# Changes to a nanobody against a Bacillales CdiI immunity protein

The target was a CdiI immunity protein domain-containing protein from Bacillales.

Target sequence: MYNSYDYLEELEDFLGGTFHQDIGSPEQALNEFINEVSKECLLSTIKDCEKFLNSNLTKQEKESFIQNNAEVYFPAIELTPLQWLNKLVQQMKEAVKTK

Starting nanobody, numbered sequentially rather than by an antibody scheme: QVQLQESGGGLVQAGGSLRLSCAASGTTISGDNMGWYRQAPGKQREWVAGITSSGVPSYADFVKGRFTISRDNAKNTVFLQMNSLKPEDTAVYYCNRIKGYTPSGDGPWGKGTQVTVSS

Structure prediction before any mutation:
Amino acid sequence: MYNSYDYLEELEDFLGGTFHQDIGSPEQALNEFINEVSKECLLSTIKDCEKFLNSNLTKQEKESFIQNNAEVYFPAIELTPLQWLNKLVQQMKEAVKTK
Amino acid sequence: QVQLQESGGGLVQAGGSLRLSCAASGTTISGDNMGWYRQAPGKQREWVAGITSSGVPSYADFVKGRFTISRDNAKNTVFLQMNSLKPEDTAVYYCNRIKGYTPSGDGPWGKGTQVTVSS
């Protein structure tokens, strides 16, 4: 599937919809997302995240995109935005196995 | 009960500098993550900068290296050094604790300190 712009809109929706200002923690918010969505939606989310991570955007552009779209105070979780998104992908991949 | 008092605002020309202070009384803030926020008329309050209890700073994208947050735990105070000010920085500036994992402040809010940047 060749949707060169659609994955950014989908990723924006995932980040902003899941990690909003009223979450208890990013970890809790991700678990709620995983529990609420279908296996197909979870796989699609993983695909969009990986396309973003492997894109030609610079490191700074990727980190700004994540920081601007997710309501996370990254020093509190001791991860950079990029480290965090990579961790989310690994957690979602693990969760897919038992859905 | 707990008061965070913002000071150091004023009128400054574009390109100028100001240093804001946030002094706490009635409590100790050395163990807290602290943030600066701003609110322009008709806009929502937005996070500007944060500093962890251990002194690690972070900034909103729009800061672009112009501001520096710091803390002096012995004085129970947090600072915001603002350089290269632009008219769009005009706002009331507030400090607050950052609680939990979002940049959102966890009221109550003080009166703030007005920063006005003229062109």

Every structure and effect described here was predicted by computation, and none was measured.

(1) The first variant changed the binder's T to D at position 52 and V to I at position 56 in CDR2, and P to K at position 103 in CDR3. T52 and V56 had only grazed target Y73, with T52 also near P75, while P103 lay against target E71, V72 and Y73. The modeled complex suggested looser binding, so the starting design remained the parent. K103 added hydrogen bonds to the target backbone at Q67 and E71, and the other two positions stayed marginal, so the contacts did not explain the loss.

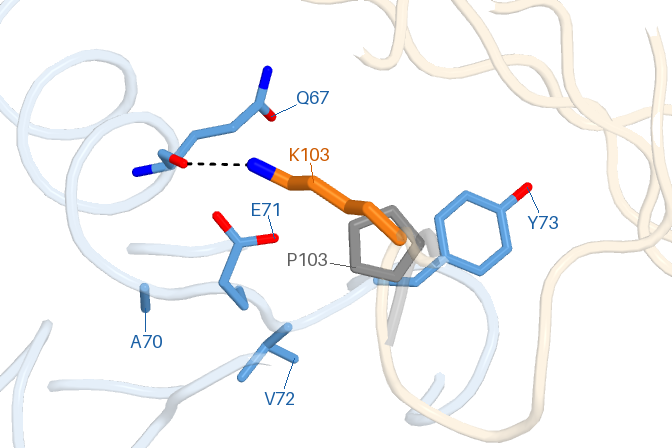
P to K at position 103, with the old side chain gray, the new one orange, and target Q67, A70, E71, V72 and Y73 blue. In every panel, a dashed line is a polar contact in that particular model; only those that persist from model to model count as bonds in the text.

(2) G to Y at position 100 replaced a CDR3 glycine that had just brushed target A76. The variant was predicted to bind worse and was dropped. The tyrosine could not be placed reliably; perhaps the loop had little room for a ring, or needed the backbone freedom of glycine.

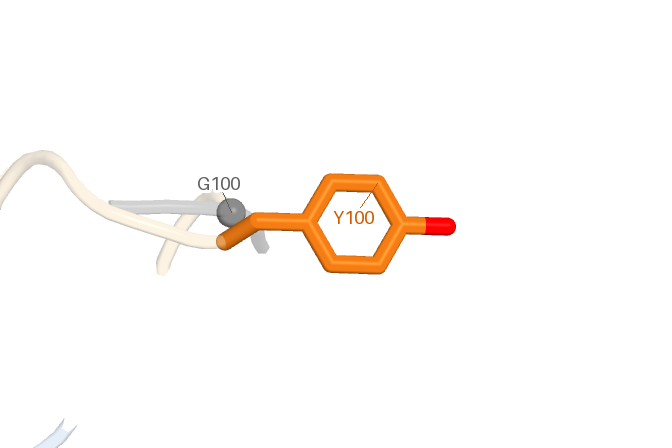
G to Y at position 100, with no target residue close enough to draw.

(3) I to F at position 98 came with S to H at position 104. In the parent, I98 rested against target Y73 and S104 skimmed target Q21. The pair was thought to leave the binder far less able to bind, and was discarded. Neither new residue had a dependable modeled position. Crowding beside Y73 was plausible, but the two changes could not be separated.

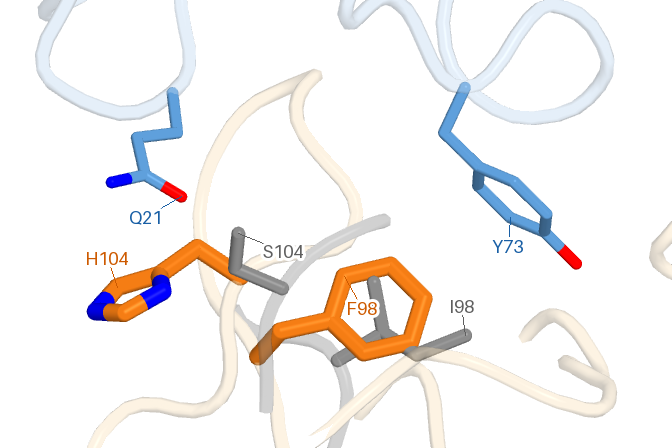
I to F at position 98 and S to H at position 104, with target Q21 and Y73.

(4) P to T at position 57 altered a CDR2 residue with no consistent target contact. The model suggested essentially unchanged binding, and the parent was retained. The threonine did not engage the target either, although neighboring binder V56 now leaned on target P75, to no evident benefit.

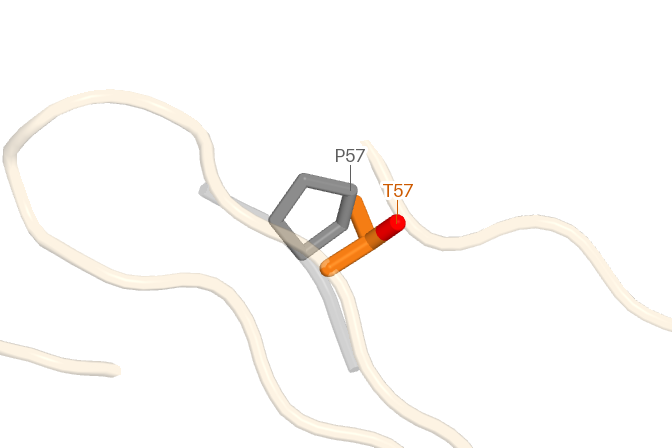
P to T at position 57, with no target residue near enough to show.

(5) This variant combined P to T at position 57, T to I at position 102 and P to K at position 103. P57 had no regular partner, T102 touched target I23, and P103 covered target E71 through Y73. It was predicted to bind better and became the parent. I102 lay against target Q21 and I23. K103 kept the proline's packing partners and hydrogen-bonded to the target backbone at Q67, A70 and E71, while binder I51 gained a backbone hydrogen bond to target Y73. Isoleucine offers a hydrophobic neighbor more nonpolar surface, and lysine has the backbone NH that proline lacks, plus an amine that can reach carbonyls. Either could have helped, but neither was isolated.

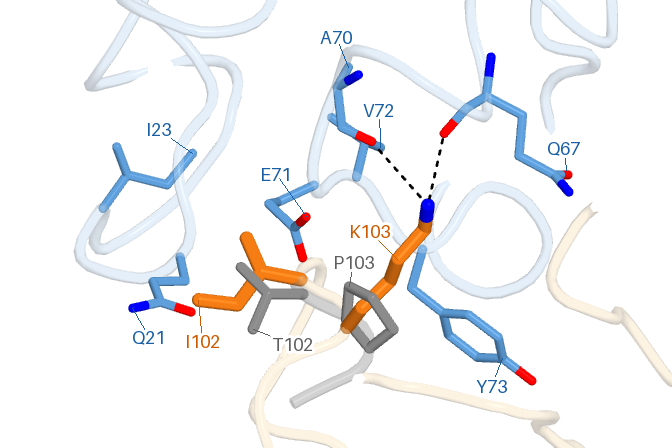
P to K at position 103 and T to I at position 102, with target Q21, I23, Q67 and A70 through Y73.

(6) S to L at position 58 was paired with G to P at position 100. S58 had sat against target P75, and G100 at the edge of target A76. The binder was expected to be less able to bind, so neither change was kept. L58 reached target Q67, Y73 and P75, and binder G50 gained a backbone hydrogen bond to Y73, while P100 made no lasting contact. The added contacts may have been outweighed by proline constraining CDR3, though the leucine could also have been responsible.

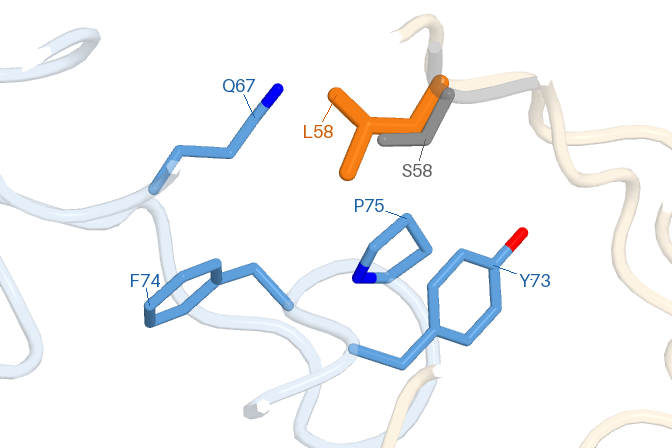
S to L at position 58, with target Q67, Y73, F74 and P75.

(7) Next came G to N at position 50, Y to E at position 101 and S to N at position 104. G50 had grazed target Y73, and S104 target Q21. Y101 spread over target S25, P26, A76 and I77, with its backbone bonded to that of Y73. The modeled complex suggested much looser binding, and the parent stood. N50 now pressed on Y73, E101 kept P26, I77 and the backbone bond, and N104 bonded to the Q21 backbone. Binder T52 gained a backbone hydrogen bond to Y73, but binder W47 and I51 lost their hold on that residue, and S58 left target P75. This looked like a disturbed seat for the target tyrosine, possibly from putting a side chain at position 50.

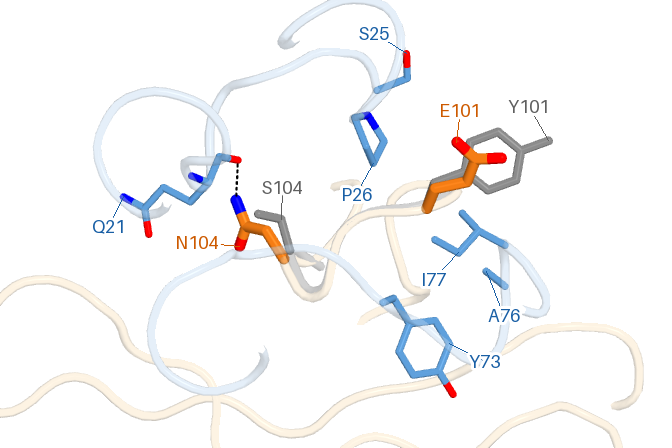
Y to E at position 101 and S to N at position 104, with target Q21, S25, P26, Y73, A76 and I77.

(8) K to F at position 103 replaced the lysine that bonded to the target backbone at Q67, A70 and E71 and lay along E71 through Y73. The variant was predicted to bind far worse and was set aside. The model left the phenylalanine's placement uncertain. A rigid ring cannot donate hydrogen bonds as the lysine amine does, and it probably suited this carbonyl-lined spot poorly.

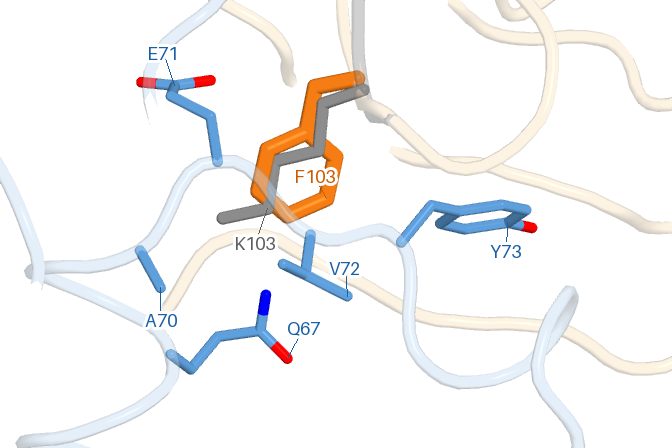
K to F at position 103, with target Q67 and A70 through Y73.

(9) Y to E at position 101 was then made alone, replacing the ring that covered target S25, P26, A76 and I77. It was thought to leave the binder better able to bind, and this variant became the parent. E101 retained only P26 and I77 as packing partners, along with the backbone bond to target Y73. No new contact accounted for the gain. The result did suggest that the loss in variant 7 had involved position 50 or 104.

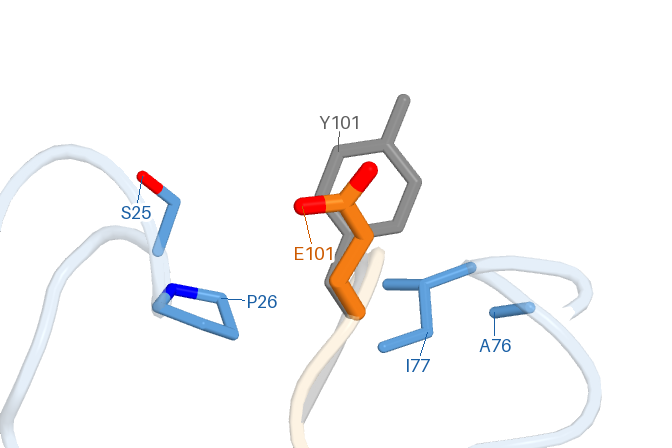
Y to E at position 101, with target S25, P26, A76 and I77.

(10) S to L at position 104 replaced a serine that, in this parent, hydrogen-bonded to the backbone of target Q21. The model pointed to looser binding, and serine stayed. Leucine rested against Q21 without the hydrogen bond, so nonpolar contact appeared to be a poor exchange for that polar link.

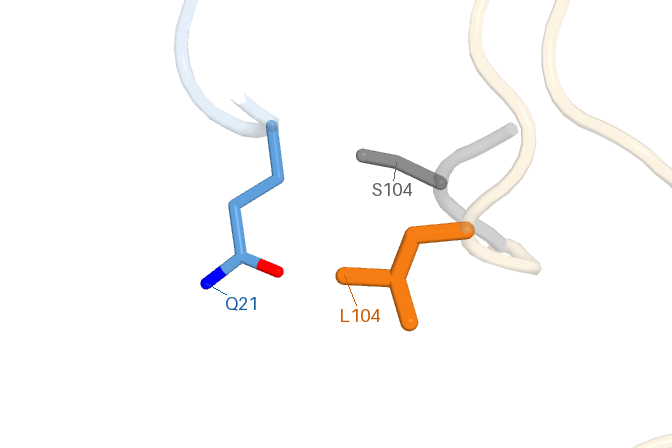
S to L at position 104, with target Q21.

(11) E to Q at position 101 accompanied I to A at position 102. E101 had touched target P26 and I77, and I102 target I23. The variant was predicted to bind much worse and was not kept. Q101 reproduced the glutamate's contacts, including the backbone bond to target Y73, whereas A102 lost I23 and only skimmed its surroundings. Lost hydrophobic packing was the more visible explanation, although removing the charge at 101 might also have mattered.

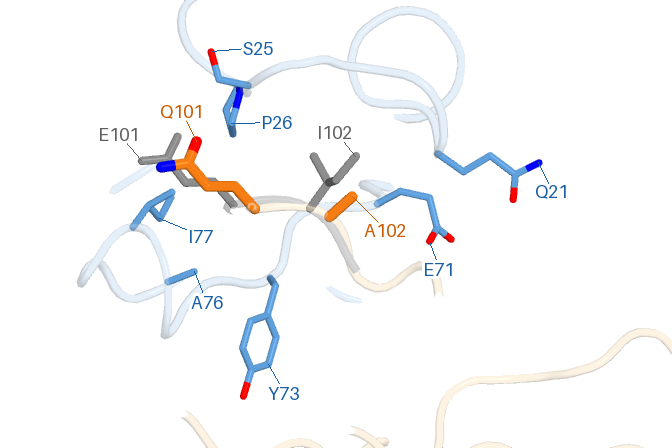
E to Q at position 101 and I to A at position 102, with target residues including Q21, P26, E71, Y73 and I77.

(12) S to G at position 54 in CDR2 and D to E at position 106 in CDR3 changed two residues without persistent target contacts. Together they were expected to leave the binder better able to bind, and both were carried into the new parent. Neither new residue engaged the target consistently, so the contacts gave no explanation. An indirect effect on loop shape was possible from either change.

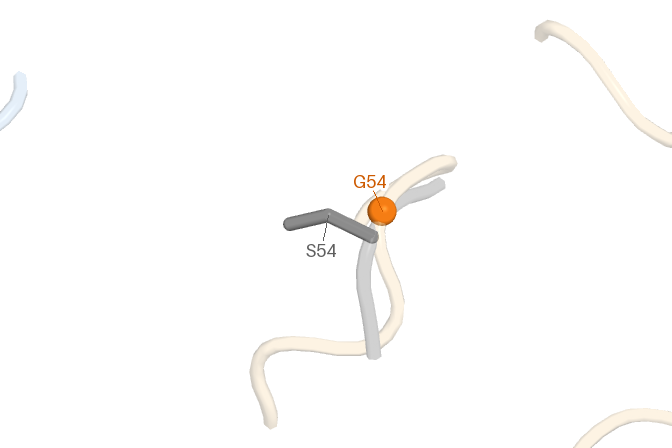
S to G at position 54, with no target residue within drawing range.

(13) N to M at position 33 in CDR1 and T to F at position 52 enlarged two residues that both rested against target Y73. The modeling suggested far looser binding, and the parent was kept. Neither replacement could be located with confidence. The larger side chains may have overfilled the space around the tyrosine, individually or together.

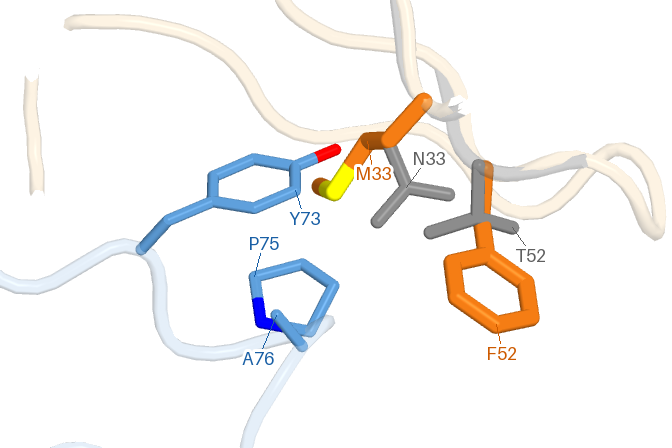
T to F at position 52 and N to M at position 33, laid onto the parent's pose, with target Y73, P75 and A76.

(14) E to Y at position 101 restored the original residue where glutamate had contacted target P26 and I77. The variant was predicted to bind worse, so glutamate remained. Tyrosine kept those contacts and the backbone bond to target Y73, and regained target A76. As in variant 9, the broader footprint was the less favored one, for reasons the contacts did not reveal.

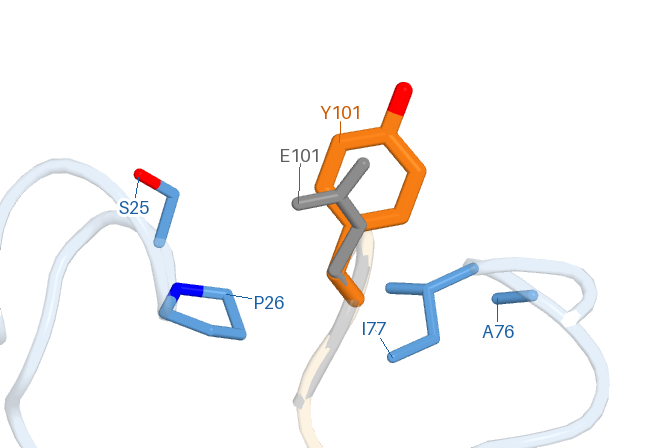
E to Y at position 101, with target S25, P26, A76 and I77.

(15) T to E at position 52 replaced the threonine lying against target Y73. It was thought to leave the binder far less able to bind, and was dropped. E52 touched target P75 instead; binder N33 and I51 lost their contacts with Y73, and binder S58 lost P75. A longer, charged side chain apparently unsettled the whole patch. That fitted the losses with aspartate and phenylalanine here, although both had come with other changes.

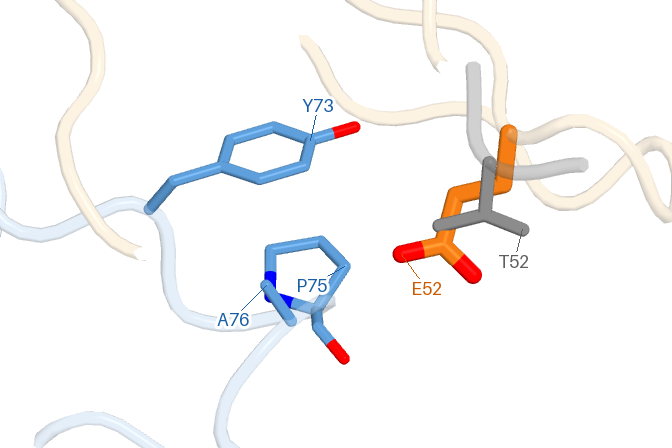
T to E at position 52, with target Y73, P75 and A76.

(16) I to Y at position 98 changed another residue flanking target Y73. The modeled complex suggested much looser binding, and isoleucine was retained. Y98 still touched Y73, binder D61 gained a hydrogen bond to target N68, and I102 reached target E71, but binder N33 lost contact with Y73. Taken with the phenylalanine in variant 3, this suggested that an aromatic ring at 98 was too bulky to let the neighbors close around the target tyrosine.

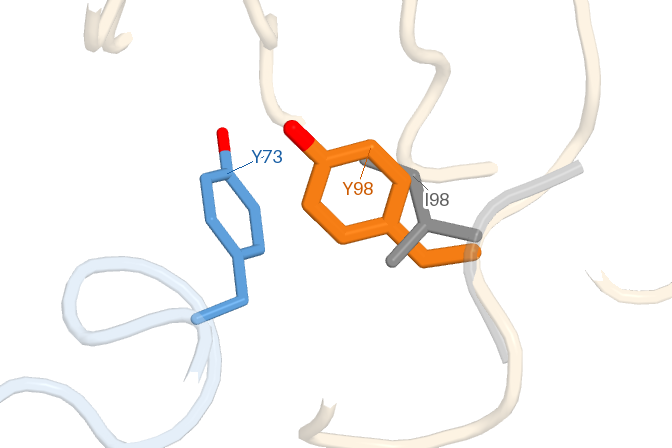
I to Y at position 98, with target Y73.

(17) I to Q at position 102 put a polar side chain where isoleucine had met target I23. The variant was predicted to bind far worse and was discarded. Q102 still touched I23 and hydrogen-bonded to its backbone, but binder K103 lost its main-chain bond to target E71. Since the alanine variant had also fared badly, isoleucine probably supplied a hydrophobic fit that helped keep the adjacent backbone aligned.

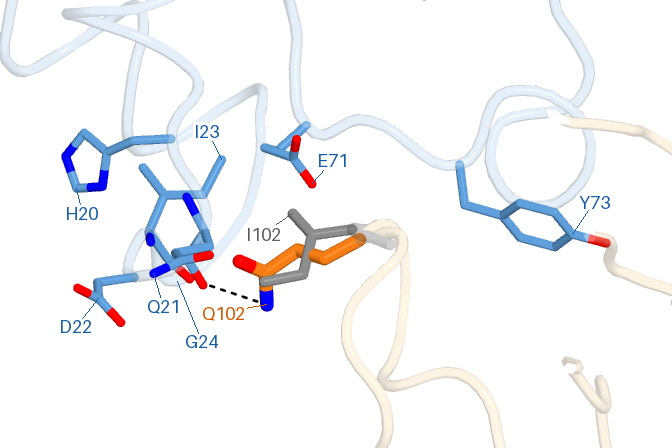
I to Q at position 102, with target H20 through G24, E71 and Y73.

(18) Y to Q at position 59 altered a CDR2 residue that made a backbone hydrogen bond to target Q67. The binder was expected to be about as able to bind as before, and the parent stayed. Q59 preserved the bond, as one would anticipate for an interaction that does not use the side chain.

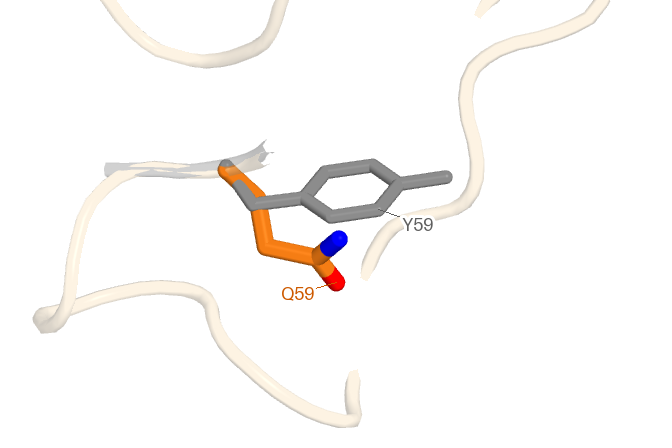
Y to Q at position 59, with no target residue close enough to appear.

The best design was variant 12, predicted to bind far better than the start. It carried T57, I102 and K103 from variant 5, E101 from variant 9, and its own G54 and E106.

Final sequence: QVQLQESGGGLVQAGGSLRLSCAASGTTISGDNMGWYRQAPGKQREWVAGITSGGVTSYADFVKGRFTISRDNAKNTVFLQMNSLKPEDTAVYYCNRIKGEIKSGEGPWGKGTQVTVSS

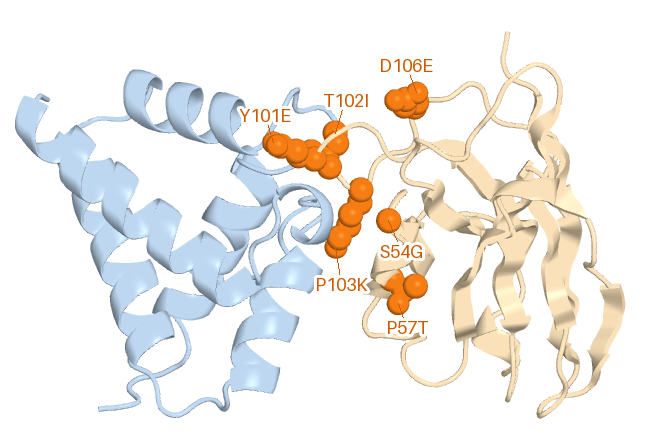
The whole final complex, with the target pale blue, the binder pale orange and the side chains that differ from the start as orange spheres.

The predictions favored a binder that enclosed target Y73 with N33, W47, T52 and I98, and held it by backbone hydrogen bonds from positions 51 and 101. They favored a small, uncharged residue at 52 and an aliphatic one at 98. Variants that added bulk or negative charge around this pocket fared worse, as did those replacing glycine at 50 or 100, though positions 33 and 50 were never changed alone. Nearby, binder V56 and S58 covered target P75, D61 bonded to target S64, and position 59 reached target Q67 with either tyrosine or glutamine.

In CDR3, the predictions favored glutamate over tyrosine at 101 beside target P26 and I77, hydrophobic isoleucine at 102 against target I23, lysine at 103 bonding to the target backbone at Q67 and E71, and a small polar serine at 104 for target Q21. They argued against a very short or a long polar residue at 102, phenylalanine at 103 and leucine at 104. Extra contacts were an unreliable guide, and preserving the fit around target Y73 and the backbone pairing along CDR3 appeared to matter more.